# Mutating a minibinder against restriction endonuclease subunit S

The binder covered a largely hydrophobic surface on restriction endonuclease subunit S from Glaesserella parasuis: an exposed strand edge and its neighboring helices and loops, with several charged residues alongside.

Target sequence: MEVINLEPPNYISTENLLSDYGGVTASNKLPTTEKVTAYKKNDILVSNIRPYLKKVWQADKNGGASNDIIIIRAKPSINISFLSFAIKNDDFIDYMMKGAKGVKMPRGDLNLISIFPVAVPTSPKEQQAIADCLSSLDNLINEQNERIGRLKTHKKGLMQQLFPNI

Starting binder: MEERRRRVAELWEELAEEVDKEPGWTLIPLGSFLDENDDEFTEEELEEIIDLLAEMLERLRRRRRR

A model of the two together, with the target as the first chain:
Amino acid sequence: MEVINLEPPNYISTENLLSDYGGVTASNKLPTTEKVTAYKKNDILVSNIRPYLKKVWQADKNGGASNDIIIIRAKPSINISFLSFAIKNDDFIDYMMKGAKGVKMPRGDLNLISIFPVAVPTSPKEQQAIADCLSSLDNLINEQNERIGRLKTHKKGLMQQLFPNI
Amino acid sequence: MEERRRRVAELWEELAEEVDKEPGWTLIPLGSFLDENDDEFTEEELEEIIDLLAEMLERLRRRRRR
Repeated sequence: MEVINLEPPNYISTENLLSDYGGVTASNKLPTTEKVTAYKKNDILVSNIRPYLKKVWQADKNGGASNDIIIIRAKPSINISFLSFAIKNDDFIDYMMKGAKGVKMPRGDLNLISIFPVAVPTSPKEQQAIADCLSSLDNLINEQNERIGRLKTHKKGLMQQLFPNI
Repeated sequence: MEERRRRVAELWEELAEEVDKEPGWTLIPLGSFLDENDDEFTEEELEEIIDLLAEMLERLRRRRRR
């Protein structure tokens, strides 16, 4: 896609992908190139730099991604929620890390990824049930992280009130 | 080339056998889910795939023996 058609919040580089399957943050920059790789809603974006950082995002919008990001686009018939969880997996990250050590090939990363063995329930209903269960757990984890964040902010404020500071 | 492709197929079958031990589960390569997929591999790519699949098989068997 042409960068002239790209708004800054829709440009995703590796710095916009959060570590530890943490999602995405908005970009305030555009690349200096004239073209980037287009991504669509439901594409899975994976950082190809330092895979151990676990930077994986299922896109909720359309946009453009840097060349350092692998774009995994599922067929329309595939349960994308299930596939996203199969990729947000330390086994997949370990696969990528081991594959990256030996060879830098222009076409190689997606080719090597294409052979990654995915364990799949034979029932589409079971695929959805697993995806729903994992999504519910992610929501609970996010709620607890927000509680922890609020407590940390409160503690910081109390420290500022109780201790004289120059 | 043919020897390496045969080795990949053998490793895949062993992995698939391990997954098939779980009722209602099967093993599918990620590329089968993708809208676009290029399945032509160089000799060097096949060597790397062999190493990656062999390690995954060993890890899977180790988990099941515990």

The 66-residue binder paired its strand with the target's Val118 and Val120, ran a loop past Arg73 and Lys75, and laid its second helix against Tyr95, Lys98 and Leu112. Residues numbered up to 66 below are the binder's, and higher numbers are the target's. All structures and binding outcomes were computed, not measured. Each mutant was compared with its parent, the best design at that point.

## 1. Met56→Ile

Met56, in the second helix, touched the target's Tyr95, Phe116 and Pro117. The predicted effect was favorable for binding. Ile56 kept Tyr95 and Pro117 but lost Phe116, while Trp25 gained Phe82. A less flexible hydrophobic side chain may have cost less to hold in place. This mutant became the parent.

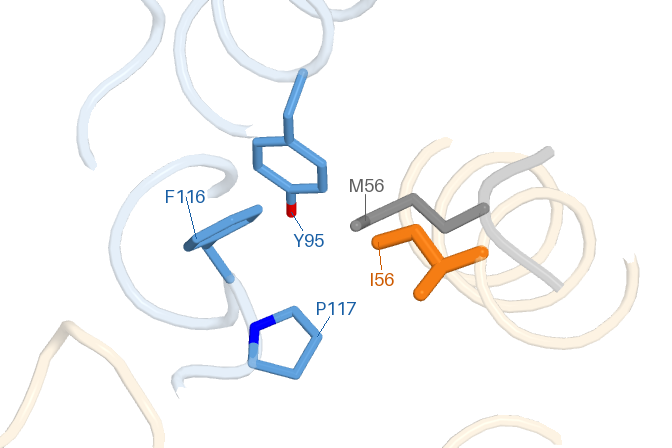
Met56→Ile beside Tyr95, Phe116 and Pro117, with the old side chain gray, the new one orange and target residues blue. The close-ups each come from a single predicted structure, whose polar contacts are dashed; the discussion ignores those that don't recur across predictions.

## 2. Leu27→Ala

Leu27, on the strand, rested against Pro117 and Ala119. With alanine in place, predicted binding stayed about level. Ala27 only grazed Val118, but Leu15 now met Pro117, perhaps compensating. The parent was retained.

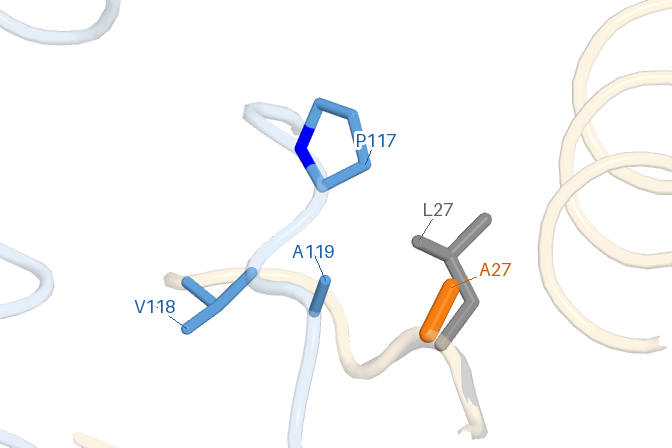
Leu27→Ala with target Pro117, Val118 and Ala119.

## 3. Ser32→Asp

Ser32, in the long loop, made a backbone hydrogen bond to Lys75. The mutation sharply lowered predicted affinity. Asp32 found no stable partner despite that lysine's opposite charge, so it may have disturbed the loop's shape.

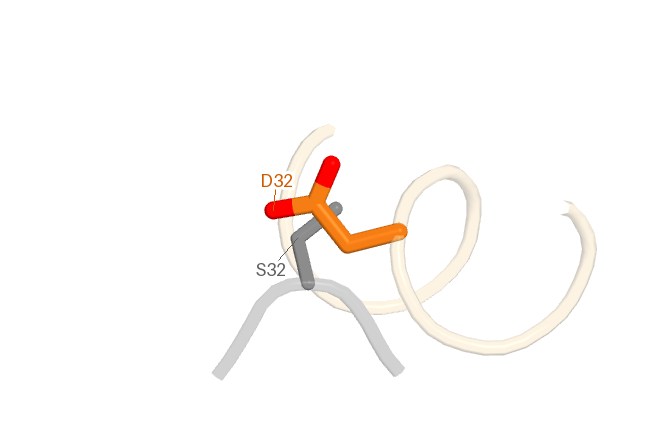
Ser32→Asp, with the old binder overlaid on the new pose and no target residue near enough to draw.

## 4. Leu30→Phe

Leu30, just past the strand, sat among Ile72, Ile87, Phe92, Phe116 and Val118. Carrying phenylalanine, the binder was predicted to be weaker than the parent. Phe30 kept those neighbors and added packing against Ile113 and Ser114, but Leu34 lost Ile72 and Ser114. The ring may have crowded the surrounding loop.

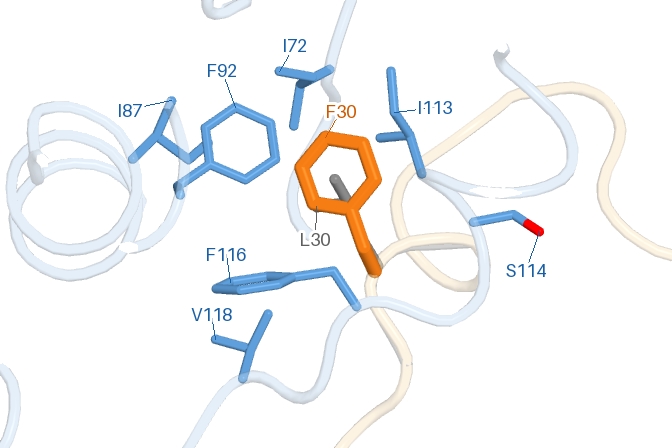
Leu30→Phe among target Ile72, Ile87, Phe92, Ile113 and Phe116.

## 5. Trp25→Leu

Trp25, on the strand, spanned Phe82, Ala119, Val120, Pro121 and Ile130. The computed effect on binding was strongly unfavorable. Leu25 reached only Pro121, suggesting that this patch needed the breadth of the indole ring as well as its hydrophobicity.

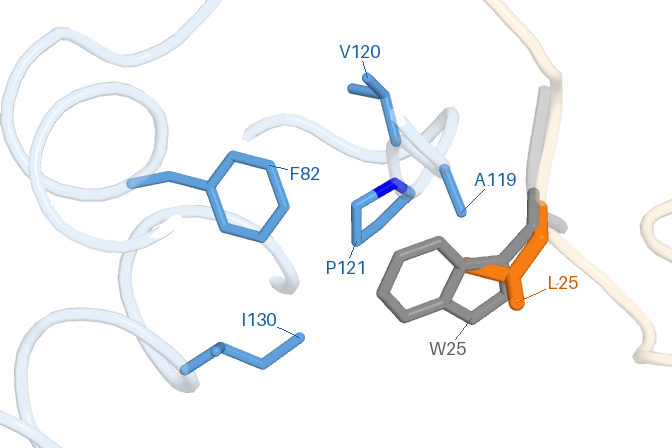
Trp25→Leu with target Phe82, Ala119, Val120, Pro121 and Ile130.

## 6. Trp25→Leu/Phe33→Leu/Leu52→Phe

Trp25 covered the Pro121 patch, loop residue Phe33 touched Lys75, Ile78 and Leu83, and helical Leu52 met Tyr95 and Lys98. With these mutations, modelled binding fell steeply. Leu25 again held only Pro121, and Leu33 lost Leu83, although Phe52 added Phe116 and Pro117. Losing tryptophan had been costly alone and could account for the drop.

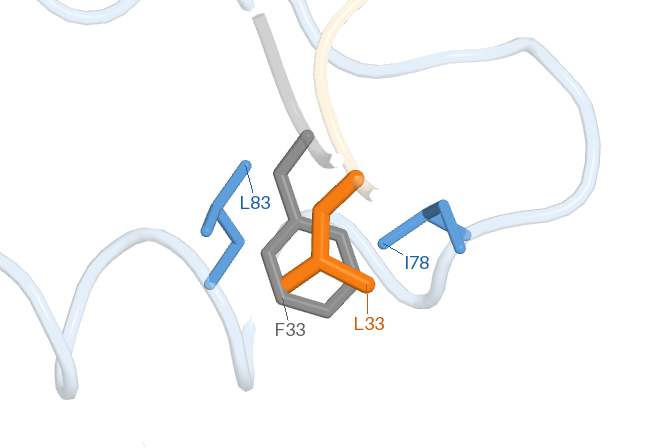
Phe33→Leu near target Ile78 and Leu83, with the old binder overlaid on the new pose.

## 7. Gly24→Leu/Glu48→Tyr/Leu52→Arg

Gly24, just before the strand, hydrogen-bonded to Thr122. In the second helix, Glu48 touched Leu112, and Leu52 touched Tyr95 and Lys98. Together the mutations greatly reduced predicted affinity. The binder could not be placed reliably, so contacts offered no explanation. Losing glycine's flexibility or putting arginine near positive Lys98 might have contributed.

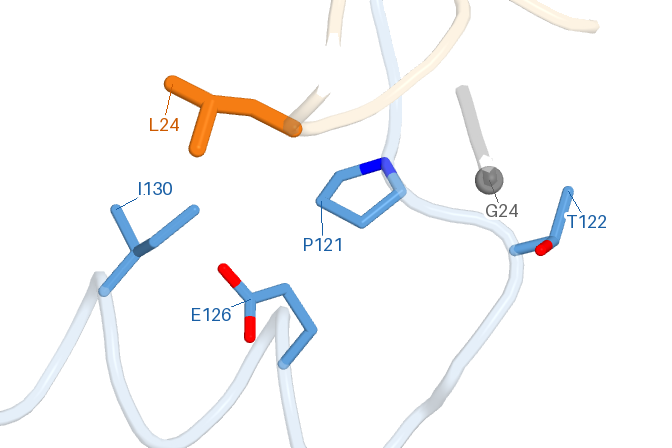
Gly24→Leu overlaid on the parent's pose, near target Pro121, Thr122, Glu126 and Ile130.

## 8. Leu15→Ile/Leu27→Ala/Glu45→Gln

Leu15, in the first helix, brushed Pro117, while Leu27 touched Pro117 and Ala119. Glu45, in the second helix, hydrogen-bonded to Asn111 but lay near the similarly charged Asp109. This mutant was predicted to bind more strongly than the parent.

Ile15 settled against Pro117, and Ala27 only skimmed Val118. Gln45 hydrogen-bonded to both Asp109 and Asn111 and touched Leu112. Turning a repulsion into a hydrogen bond plausibly helped, though its share could not be separated from Ile15's. All three mutations were carried forward.

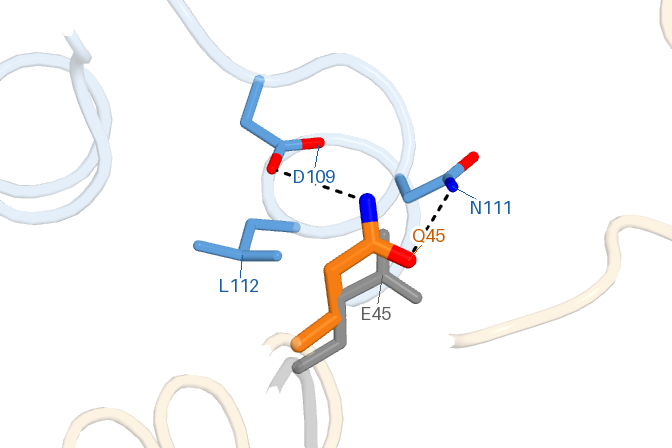
Glu45→Gln with target Asp109, Asn111 and Leu112.

## 9. Ile28→Met

Ile28, on the strand, paired its backbone with Val118 and leaned on Val120. The predicted effect was roughly neutral. Met28 preserved both interactions, so a flexible side chain of similar size apparently served as well. The parent kept isoleucine.

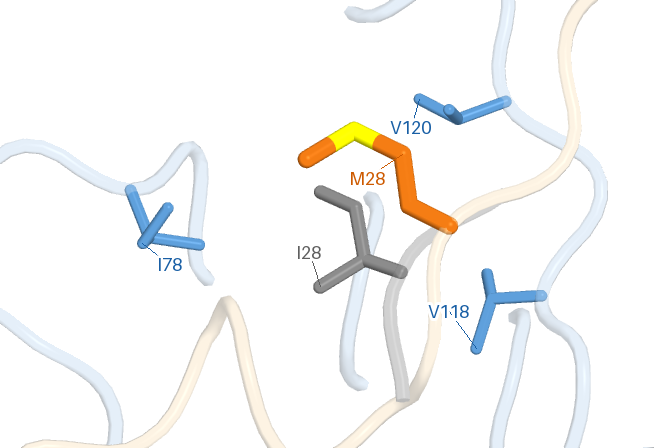
Ile28→Met with target Ile78, Val118 and Val120.

## 10. Phe33→Gln/Glu48→Gln/Glu55→Tyr

Phe33 lay along Ile72 through Lys75 and against Ile78 and Leu83. Glu48 and Glu55 formed salt bridges from the second helix to Lys101 and Lys98, respectively. With these mutations, computed binding fell. Gln33 hydrogen-bonded to the Lys75 backbone but lost Ile72, and Tyr55 bonded to Asp94. Both salt bridges disappeared, and the new hydrogen bonds probably could not repay the lost packing and charge pairing.

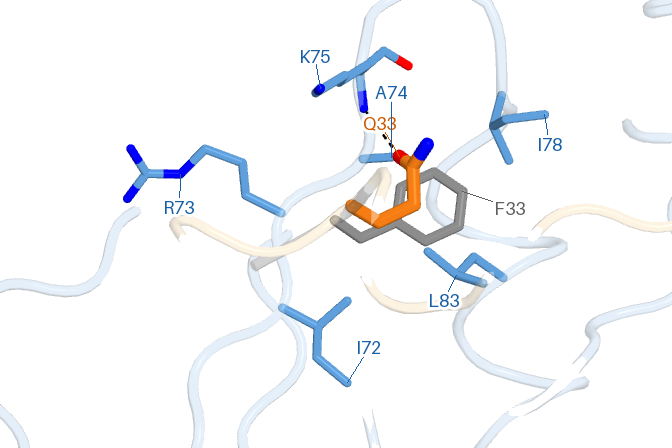
Phe33→Gln with target Ile72 through Lys75, Ile78 and Leu83.

## 11. Trp12→Phe/Val19→Phe/Glu48→Ala

In the first helix, Trp12 touched Pro117 and Val19 grazed Ala119, while Glu48 engaged Lys101 and Leu112. The combination lowered predicted affinity. Phe12 met Ile115 and Pro117, and Phe19 reached Ala119, but Ala48 lost the salt bridge and most of its packing. That loss may have outweighed the gains, though it was not tested alone.

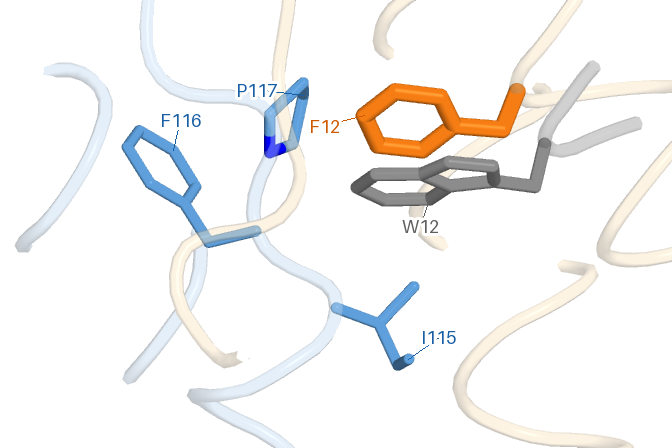
Trp12→Phe with target Ile115, Phe116 and Pro117.

## 12. Gln45→Leu

Gln45 hydrogen-bonded to Asp109 and Asn111. Carrying leucine, the binder was expected to be weaker than the parent. Leu45 touched Asp109 and Leu112 but made neither bond, which suggested that this polar spot suited a neutral amide.

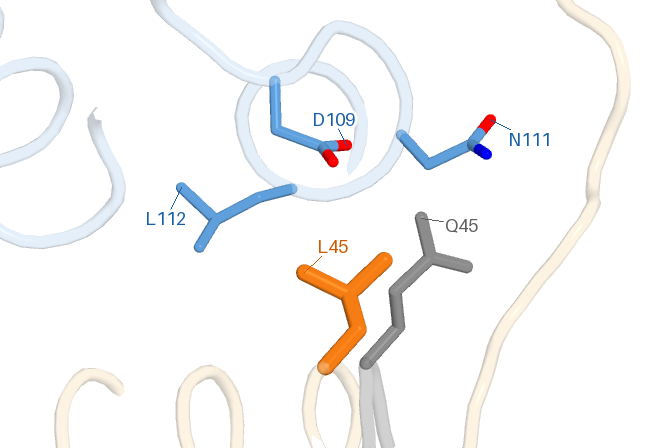
Gln45→Leu with target Asp109, Asn111 and Leu112.

## 13. Gly24→Tyr

Gly24 held Thr122 through backbone hydrogen bonds. The predicted effect was highly unfavorable. Tyr24 kept those bonds, so local contacts did not explain the result, although Phe33 and Leu34 both lost Ile72. The entry to the strand may need a backbone shape that glycine adopts most easily.

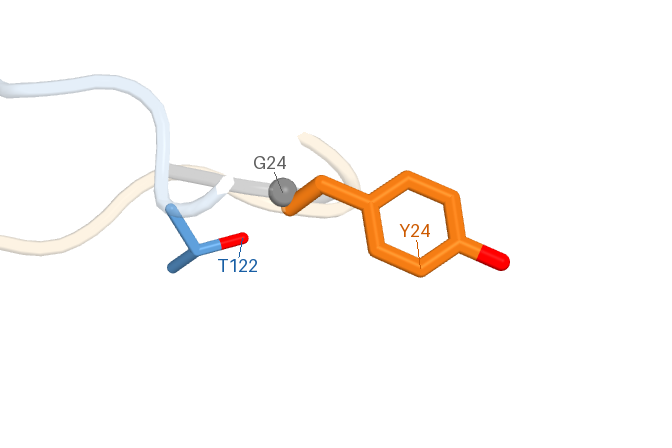
Gly24→Tyr beside target Thr122.

## 14. Leu30→Val/Leu52→Tyr/Leu53→Tyr

Leu30 reached Ile72, Phe92, Ile113 and Val118. Leu52 touched Tyr95, Lys98 and Leu112, and its helical neighbor Leu53 touched Ile115. With all three replaced, modelled binding declined. Val30 kept its backbone bonds but lost those hydrophobic partners. Tyr52 met Tyr95 and Phe116, and Tyr53 hydrogen-bonded to the Ile115 backbone. Valine was probably too short, though the tyrosines may also have mattered.

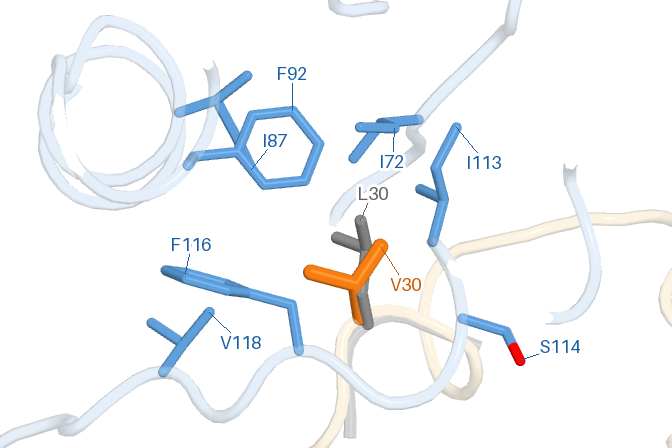
Leu30→Val among target Ile72, Phe92, Ile113, Phe116 and Val118.

## 15. Leu30→Gln/Glu48→Arg/Leu53→Val

Leu30 occupied the pocket by Phe92, Glu48 paired with Lys101, and Leu53 rested on Ile115. These mutations cut predicted affinity severely. No trustworthy pose emerged, leaving the cause uncertain. A polar amide in an oily pocket and a reversed charge beside Lys101 were both plausible liabilities.

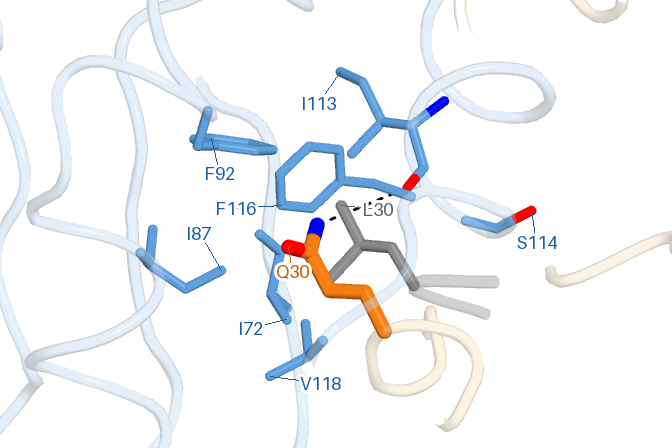
Leu30→Gln overlaid on the parent's pose, among target Ile72, Phe92, Phe116 and Val118.

## 16. Leu53→Ile

Leu53 lay against Ile115. Carrying its isomer, the binder was predicted to be weaker than the parent. Ile53 made only glancing contact with Tyr95 and Ile115, and Leu52 lost Leu112. Branching nearer the backbone likely spoiled the fit here.

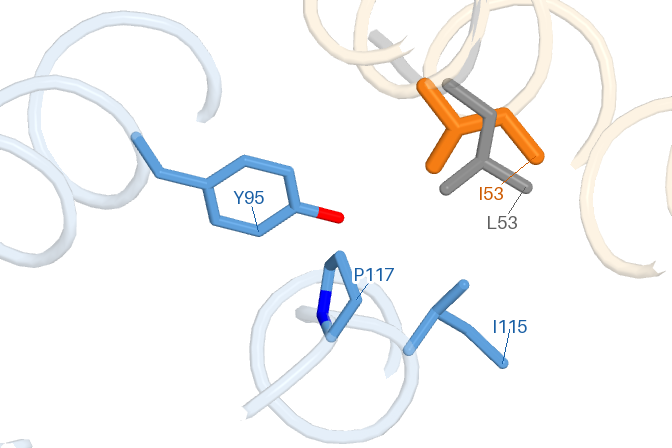
Leu53→Ile with target Tyr95, Ile115 and Pro117.

## 17. Trp12→Ile/Phe33→Met/Ile56→Val

Trp12 touched Pro117, Phe33 covered the patch around Ile72 and Ile78, and Ile56 met Tyr95 and Pro117. The computed effect was unfavorable for binding. Ile12 and Val56 scarcely reached the target, while Met33 kept Ile78 and Leu83 and gained Val118 but lost Ile72. Shrinking all three side chains probably loosened the packing.

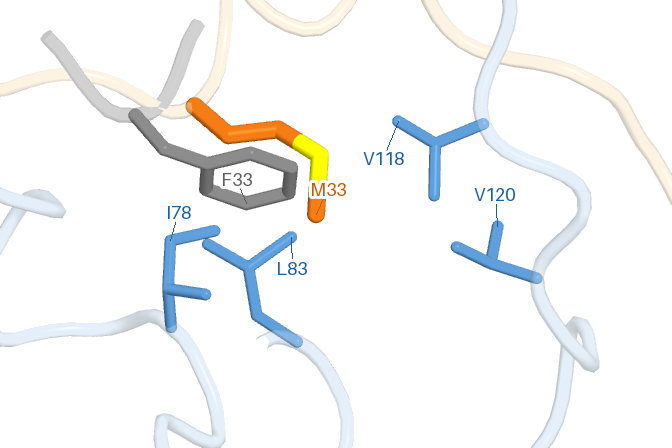
Phe33→Met near target Ile78, Leu83, Val118 and Val120, with the old binder overlaid on the new pose.

## 18. Ile28→Tyr

Ile28 bonded to the Val118 backbone and touched Val120. With tyrosine in place, predicted binding dropped sharply. Tyr28 kept the backbone bond but lost Val120, and both Leu30 and Phe33 lost Ile72. Since methionine was tolerated, the bulky, rigid ring with its polar tip was the likely problem.

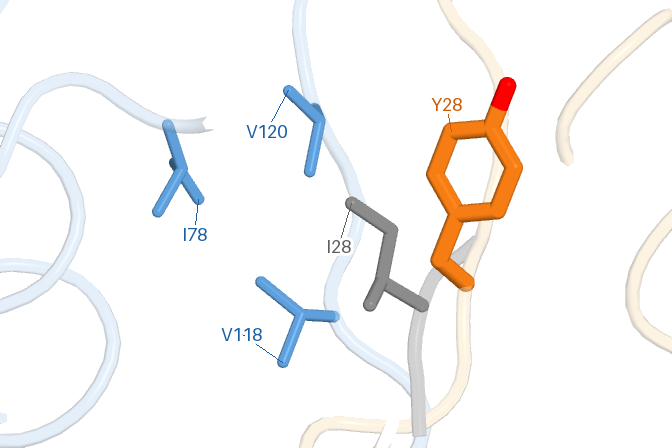
Ile28→Tyr with target Ile78, Val118 and Val120.

## 19. Phe41→Tyr

Phe41, in the loop before the second helix, touched Asn111 and Ile115. The mutation left predicted affinity essentially unchanged. Tyr41 kept Asn111 and lost Ile115, and its hydroxyl apparently added nothing useful. It was not carried forward.

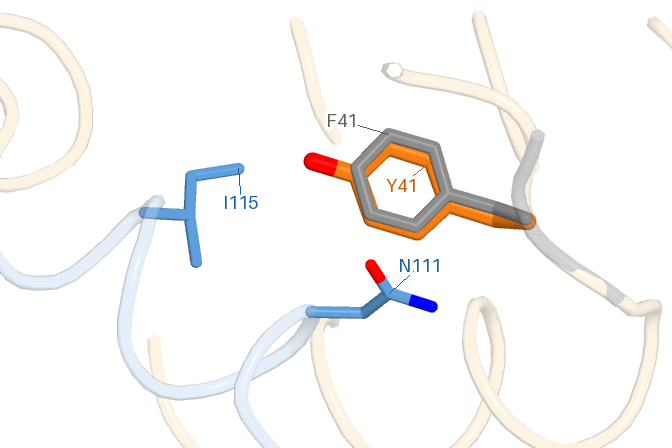
Phe41→Tyr with target Asn111 and Ile115.

## What this target wants from a binder

The best design was mutant 8, carrying Leu15→Ile/Leu27→Ala/Glu45→Gln/Met56→Ile relative to the start. It was predicted to bind far better than the starting binder, with a confidently modelled interface.

Final binder: MEERRRRVAELWEEIAEEVDKEPGWTAIPLGSFLDENDDEFTEEQLEEIIDLLAEILERLRRRRRR

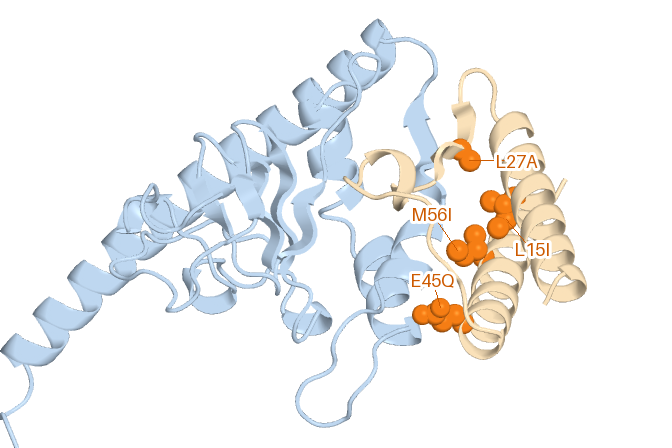
The final complex, with the target pale blue, the binder pale orange and the mutated side chains as orange spheres.

The predictions favored a strand paired with the target's Val118 and Val120, with glycine at 24, a broad tryptophan at 25, and isoleucine or methionine at 28. In the loop they favored Ser32, leucine at 30 and, less certainly, Phe33, which was only changed in combination. Position 27 tolerated alanine, and 41 tolerated tyrosine.

Along the second helix, they favored a neutral hydrogen-bonding side chain at 45, leucine at 53 and isoleucine at 56. Combined mutants also hinted at keeping acidic residues at 48 and 55, opposite the target's lysines.

The models argued against bulk at 24, tyrosine at 28, aspartate at 32, shrinking Trp25 and resizing Leu30. Extra contacts at one position did not ensure better predicted binding, particularly when neighboring residues lost theirs.